# Side-chain swaps in a nanobody against bacterial heme oxygenase

Target, bacterial heme oxygenase: MSQADQSTMVVAMSRFVVANGMGEQVRAAFLDRPHFVDQARGFVRMEVLIPHDQPAEFWLMTWWTDEDSFRTWHRGHTFRDSHAGIPRGLKLDPKQTSLRMFNQLCR

Starting nanobody, numbered sequentially along the chain: QLQLVESGGGLVQAGGSLRLSCTASGSSDFMGWFRQGPGKEREFVAYIDLLFGDTYYADSVKGRFTISRDNAKNTLYLQMNSLKSEDTAVYYCAARNGGFPFVAAVWGKGTRVTVSS

All structures and outcomes here were computed predictions, plausible but unverified by measurement.

## Contacts around the target's Glu67–Phe79 stretch

With F52V and Y56R, the binder was predicted to hold the target more loosely than the starting design, which remained the reference. Binder Phe52 had rested against target Glu67, Phe70, Arg71 and Met101, and binder Tyr56 against target Arg75. The variant could not be placed reliably. Valine may have covered too little surface, or the new arginine may have been repelled by Arg75.

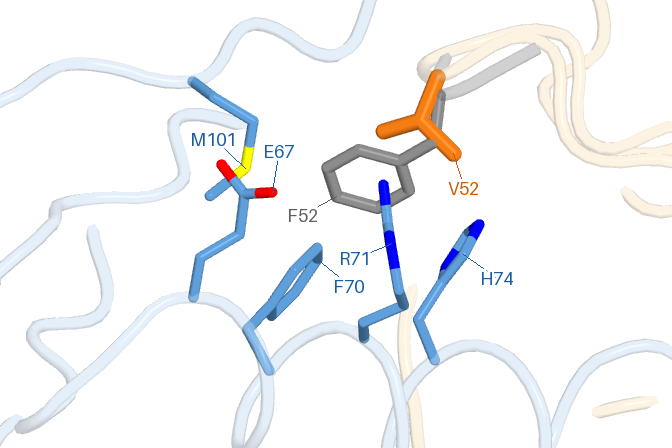
F52V overlaid on the earlier pose, with the old side chain gray, the new one orange, and target Glu67, Phe70, Arg71 and Met101 blue. These views use one predicted model apiece and draw its polar contacts as dashes; the text goes by what most predictions agree on, which may be fewer bonds.

Predicted binding went down with F30Y, Y47W and F52M, and the swaps were dropped. Binder Phe30 had touched target Thr78 and Phe79, and binder Tyr47 had met target Arg75. Both side chains grew while position 52 lost its ring, but no dependable pose emerged to show which change mattered.

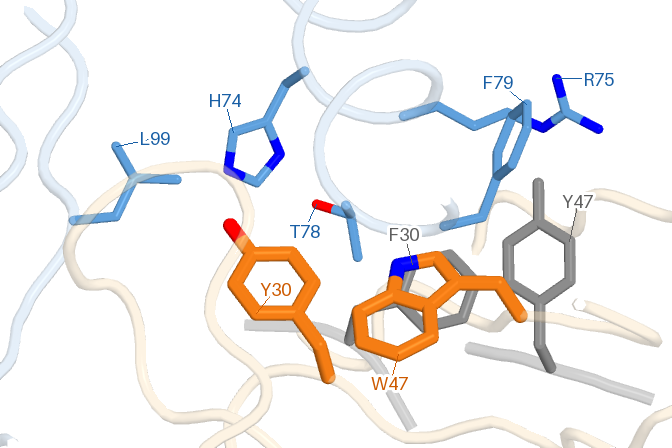
F30Y and Y47W near target His74, Arg75, Thr78 and Phe79.

Grafting R96G onto the reference loosened its modelled grip, so arginine stayed. Binder Arg96, near the start of the long CDR3 loop, had hydrogen-bonded to the backbone of target His77. The variant's placement was uncertain. Glycine has no side chain to make that bond and adds flexibility, either of which could have hurt.

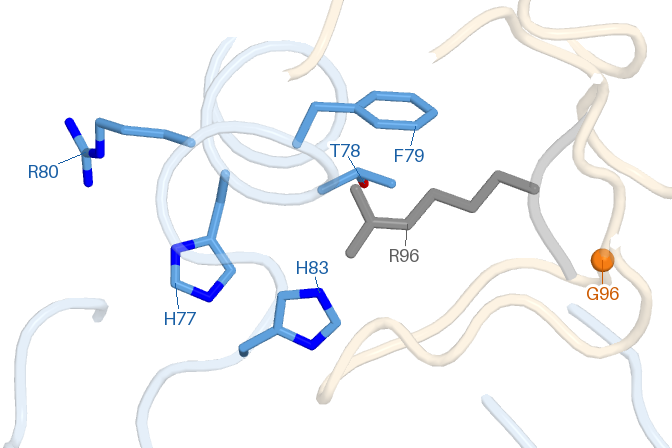
R96G beside target His77, Thr78, Phe79 and Arg80.

The variant carrying G26D, L51W and Y56W was expected to bind more loosely and was set aside. Binder Gly26 had grazed target Pro94, Leu51 had lain on target strand residues Leu99 and Met101, and Tyr56 had met target Arg75. The bulky tryptophans may have fitted poorly, though there was no trustworthy pose to check.

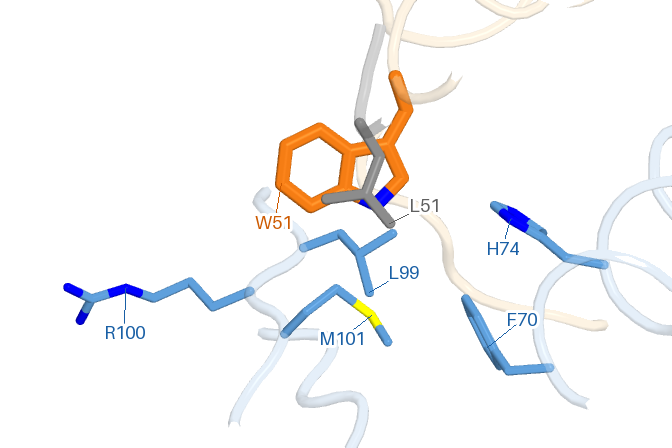
L51W with target Phe70, His74, Leu99 and Met101.

Computed binding fell with F52D and F102M, and neither was kept. Binder Phe102 had sat among hydrophobic target residues Phe16, Val26, Phe30, Ile86 and Leu90. No clear binding mode remained. Flexible methionine may have filled that patch less well, or aspartate at binder position 52 may have been unwelcome beside target Glu67 and Phe70.

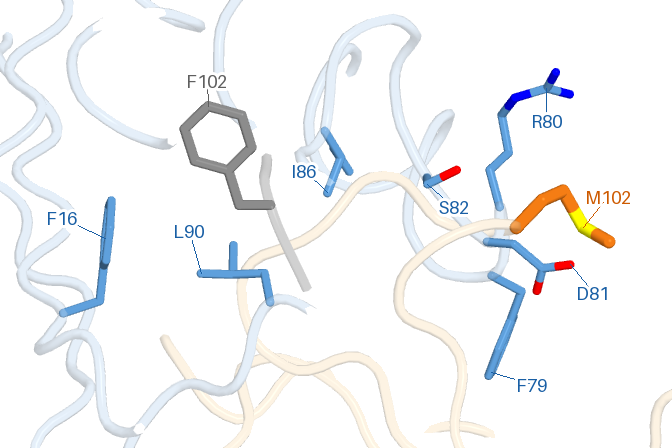
F102M overlaid on the earlier pose, with target Phe16, Phe79, Ile86 and Leu90.

Adding L51G, F52L and F102L weakened the predicted grip, and the reference stood. All three swaps trimmed hydrophobic binder side chains, the first two near target Met101 and the third near target Phe16 and Ile86. The variant had no well-defined pose, and reduced burial was a plausible shared cause.

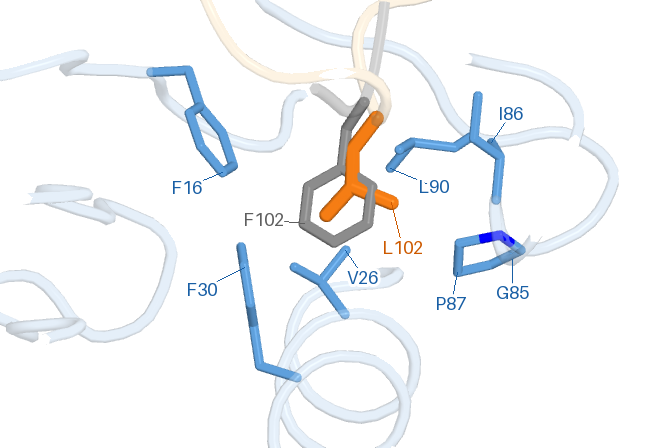
F102L among target Phe16, Val26, Phe30, Ile86 and Leu90.

## The binder's CDR3 loop and position 52

With F100S, the binder was predicted to bind about as well as the reference, which was retained. Binder Phe100 had contacted target Ser14, Leu60 and Trp73, with a backbone hydrogen bond to Ser14. Serine touched target Phe16 instead, and binder Asn97 gained contact with target Thr97. Despite its contacts, the ring appeared dispensable.

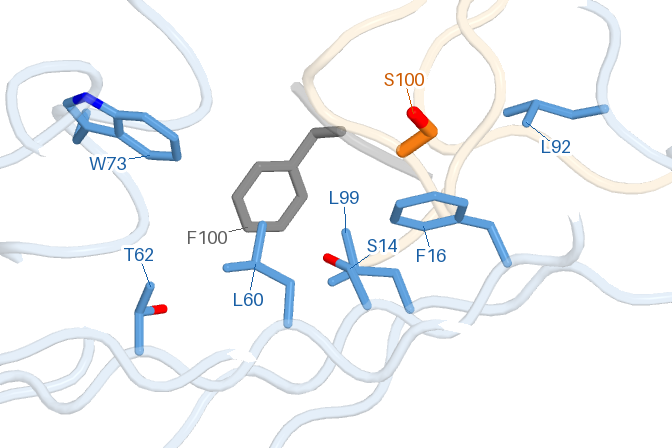
F100S near target Ser14, Phe16, Leu60 and Trp73.

Modelled binding dropped with R96L, which was discarded. Leucine kept much of the bulk at this binder position but could not reproduce arginine's hydrogen bond to the backbone of target His77, and the pose became unreliable. Together with the glycine result, this suggested a need for a polar side chain.

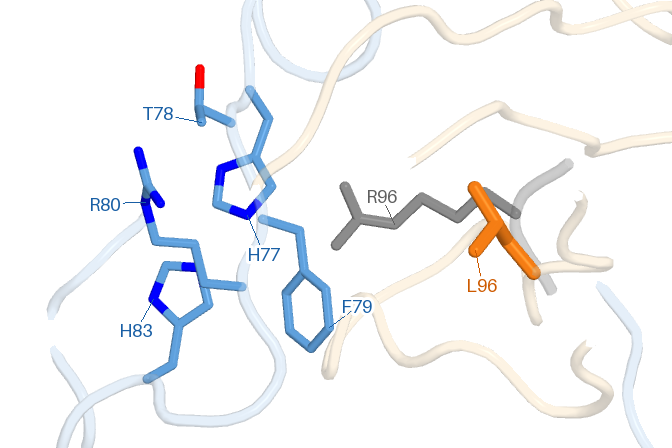
R96L beside target His77, Thr78, Phe79 and His83.

Grafting G98L and A105K onto the reference left its computed grip essentially unchanged, and neither was carried forward. Binder Leu98 settled against target Thr97 and Ser98, which glycine had only brushed, while Lys105 largely gave up alanine's contact with target Phe79. Binder Phe30 and Ala94 also left Phe79 as binder Phe44 reached it. Gains and losses may have cancelled.

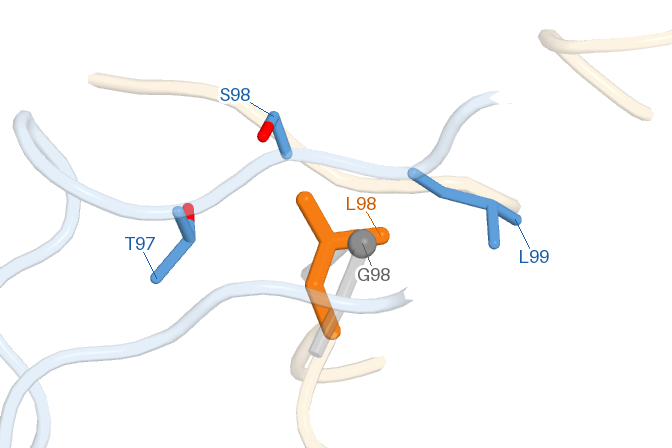
G98L alongside target Thr97, Ser98 and Leu99.

The F52E variant was predicted to bind more loosely and was dropped. No credible pose was found, but this swap isolated binder position 52. A carboxylate was probably a poor substitute for a ring lying on target Phe70 and Met101, especially with the target's acidic Glu67 nearby.

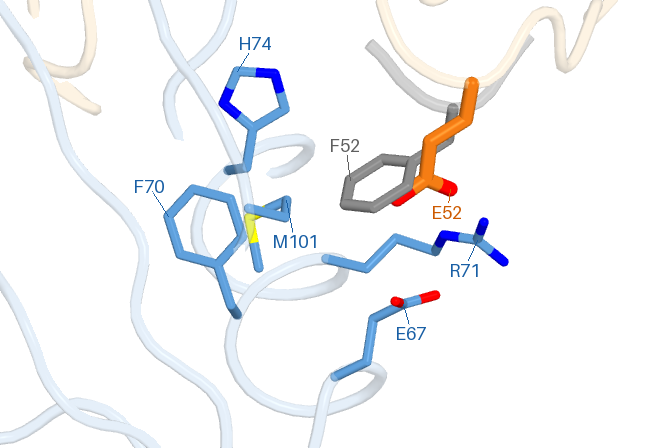
F52E overlaid on the earlier pose, with target Glu67, Phe70, Arg71 and Met101.

Expected binding stayed about level with G99A, so glycine remained. Binder Gly99 had skimmed target Ser14, Phe16 and Thr97, whereas alanine pressed against Phe16. The backbone hydrogen bond from binder Phe100 to target Ser14 disappeared, perhaps offsetting the added packing.

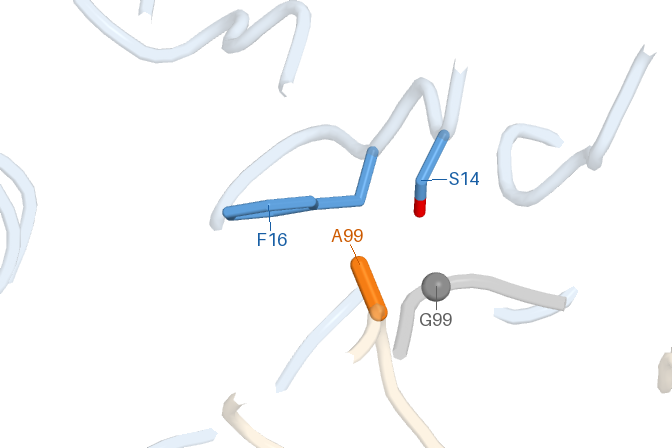
G99A next to target Ser14 and Phe16.

## The target's Pro94–Met101 segment, His74 and Arg75

Introducing S27T, L51Y and F100V improved the predicted grip, and this variant became the reference. Binder Thr27 kept serine's backbone-to-backbone hydrogen bond with target Pro94 and added bonds to the backbones of target Pro94 and Thr97. Binder Tyr51 extended leucine's packing to target Arg100 and hydrogen-bonded to the backbone of target Met101, which a leucine side chain cannot do.

Binder Val100 lay against target Phe16 and Leu92, in place of the former ring's contacts. The whole pose shifted, and binder Asp29 gained a hydrogen bond to target His74. No single swap could be credited.

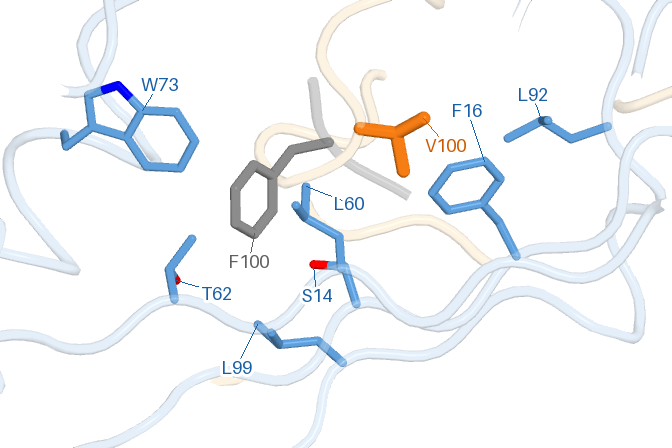
F100V among target Ser14, Phe16, Leu60, Trp73 and Leu92.

With D29Y, the binder was modelled to bind more loosely than the new reference, so aspartate stayed. Tyrosine exchanged the hydrogen bond to target His74 for packing on target Leu99, and binder Thr27 lost its bonds to target Pro94 and Thr97. The new hydrophobic contacts apparently did not repay these polar losses.

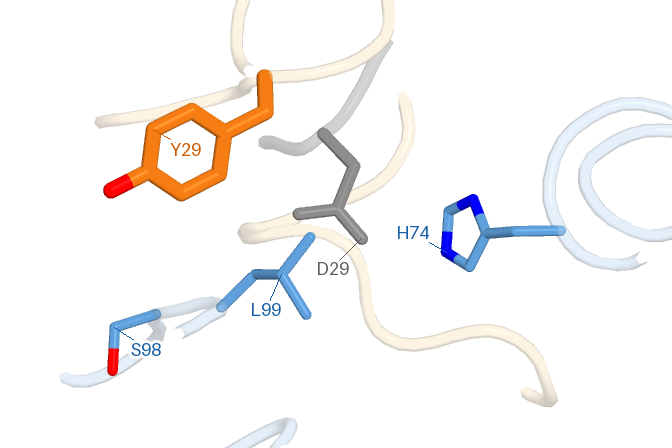
D29Y with target His74, Ser98 and Leu99.

Predicted binding held roughly steady with Y47F, which was not adopted. Binder Phe47 leaned on target Arg75, which tyrosine had scarcely reached, while binder Gly99 lost a backbone hydrogen bond to target Ser14. The tyrosine hydroxyl seemed to contribute little.

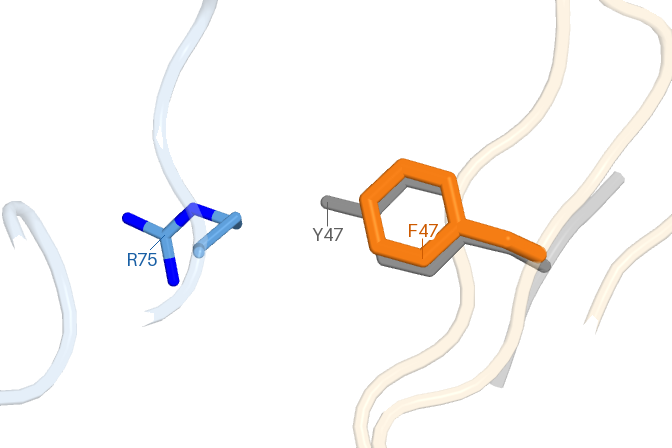
Y47F beside target Arg75.

## The target's Thr78–Phe79 loop and surrounding surfaces

Grafting R96H onto the reference tightened its computed grip, and the swap was carried forward. In the shifted pose, binder Arg96 had touched target Phe79 and hydrogen-bonded to target Ser82. Histidine lay against target Thr78 and Phe79, bonding to Thr78 and to the Phe79 backbone. Its compact polar ring probably suited this loop by combining packing with hydrogen bonding, which neither glycine nor leucine could offer.

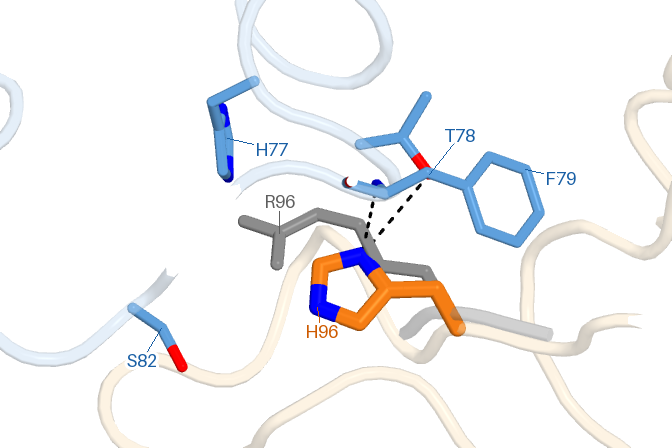
R96H with target His77, Thr78, Phe79 and Ser82.

The variant with D29Y, Y51I and F102R was predicted to bind far more loosely and was discarded. It could not be positioned with any certainty. D29Y had already hurt alone, and isoleucine lacked the hydroxyl of binder Tyr51, which had bonded to target Met101. F102R put a charge where the binder had met nonpolar target residues, including Val26, Phe30 and Ile86, probably adding to the cost.

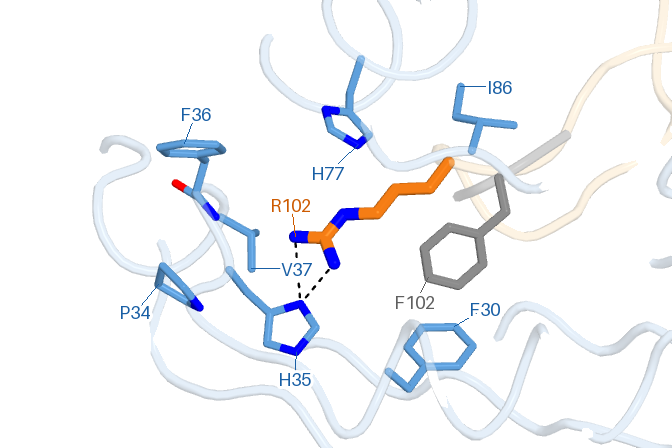
F102R near target Phe30, Pro34, Phe36 and Ile86.

Modelled binding declined with F30I, and the reference was kept. Binder Phe30 had spanned target His74, Arg75, Thr78 and Phe79, and isoleucine no longer reached Arg75. Hydrogen bonds from binder His96 to target Thr78 and from binder Gly99 to target His74 also vanished. These contacts alone did not establish the cause.

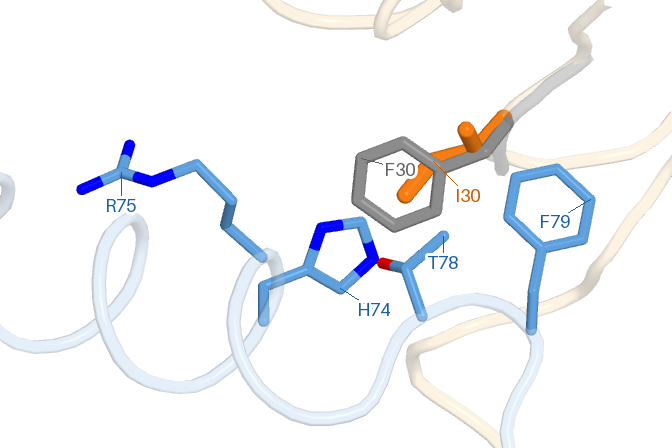
F30I facing target His74, Arg75, Thr78 and Phe79.

Putting Y47T, Y56R and H96G on the reference loosened its expected grip, and none was kept. Binder Thr47 retained target Phe79 but lost target Arg75. Binder Arg56 replaced tyrosine's hydrogen bond to Arg75 with a nearby like charge, and Gly96 surrendered histidine's bonds to target Thr78 and Phe79. Any of these could have outweighed a new backbone bond between binder Ala105 and target Arg80.

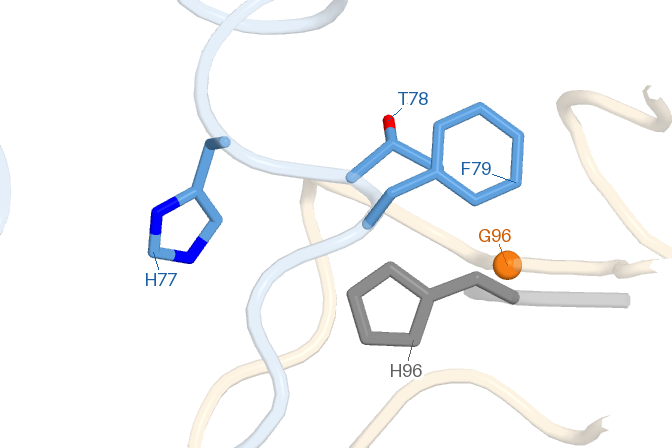
H96G beside target His77, Thr78 and Phe79.

With F30S and Y51V, the binder was predicted to bind more tightly, and both swaps were kept. Binder Ser30 made only glancing contact where phenylalanine had packed, and Val51 retained target Leu99 while losing target Arg100 and Met101. Binder Asp49 gained a hydrogen bond to target His74, and binder Asp29 reached target Leu99.

Smaller side chains may have let these neighbours approach the target, but neither swap was tested alone. The binder His96 and Gly99 bonds lost with F30I were lost here too, so their absence could not by itself explain that earlier decline.

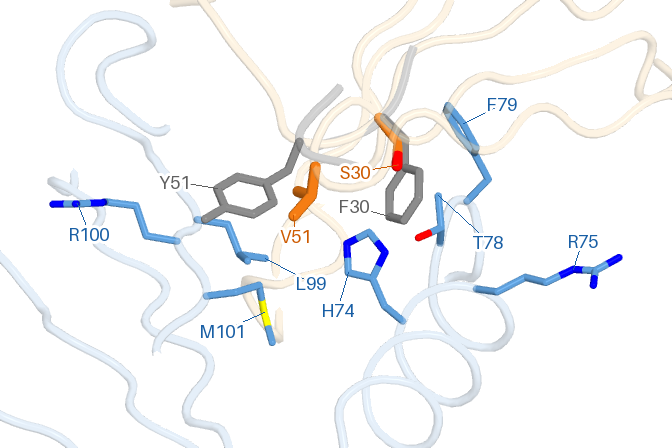
F30S and Y51V with target His74, Thr78, Phe79, Leu99 and Met101.

## The whole interface

That last variant was the best overall, with far better predicted binding than the start. It carried S27T, F30S, L51V, R96H and F100V, and its interface was modelled with moderate confidence.

Final sequence: QLQLVESGGGLVQAGGSLRLSCTASGTSDSMGWFRQGPGKEREFVAYIDLVFGDTYYADSVKGRFTISRDNAKNTLYLQMNSLKSEDTAVYYCAAHNGGVPFVAAVWGKGTRVTVSS

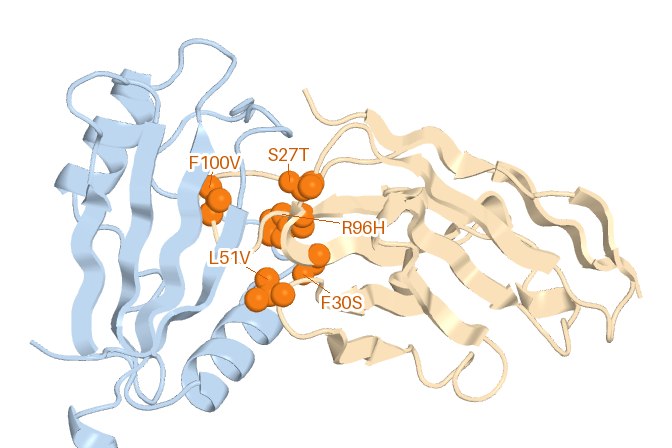
The final complex, with the target pale blue, the binder pale orange and side chains that differ from the start as orange spheres.

The predictions favored keeping phenylalanine at two binder positions: 52, against target Glu67, Phe70, Arg71 and Met101, and 102, against target Ala29, Phe30 and Ile86. Every variant replacing either fared worse, although position 102 was never changed alone. Binder Val100, Pro101 and Val103 supplied further nonpolar contact.

They also favored compact hydrogen-bonding side chains, namely binder His96 at the target's Thr78–Phe79 loop and binder Asp29 at target His74. Binder Thr27, bonded to the target backbone at Pro94 and Thr97, helped as part of a group of swaps, as did the small binder residues Ser30 and Val51. Binder position 100 needed no aromatic ring.

The predictions disfavored glutamate at binder position 52, glycine or leucine at 96, tyrosine at 29 and isoleucine at 30. Less directly, they argued against arginine facing target Arg75 or entering the hydrophobic patch around target Phe30.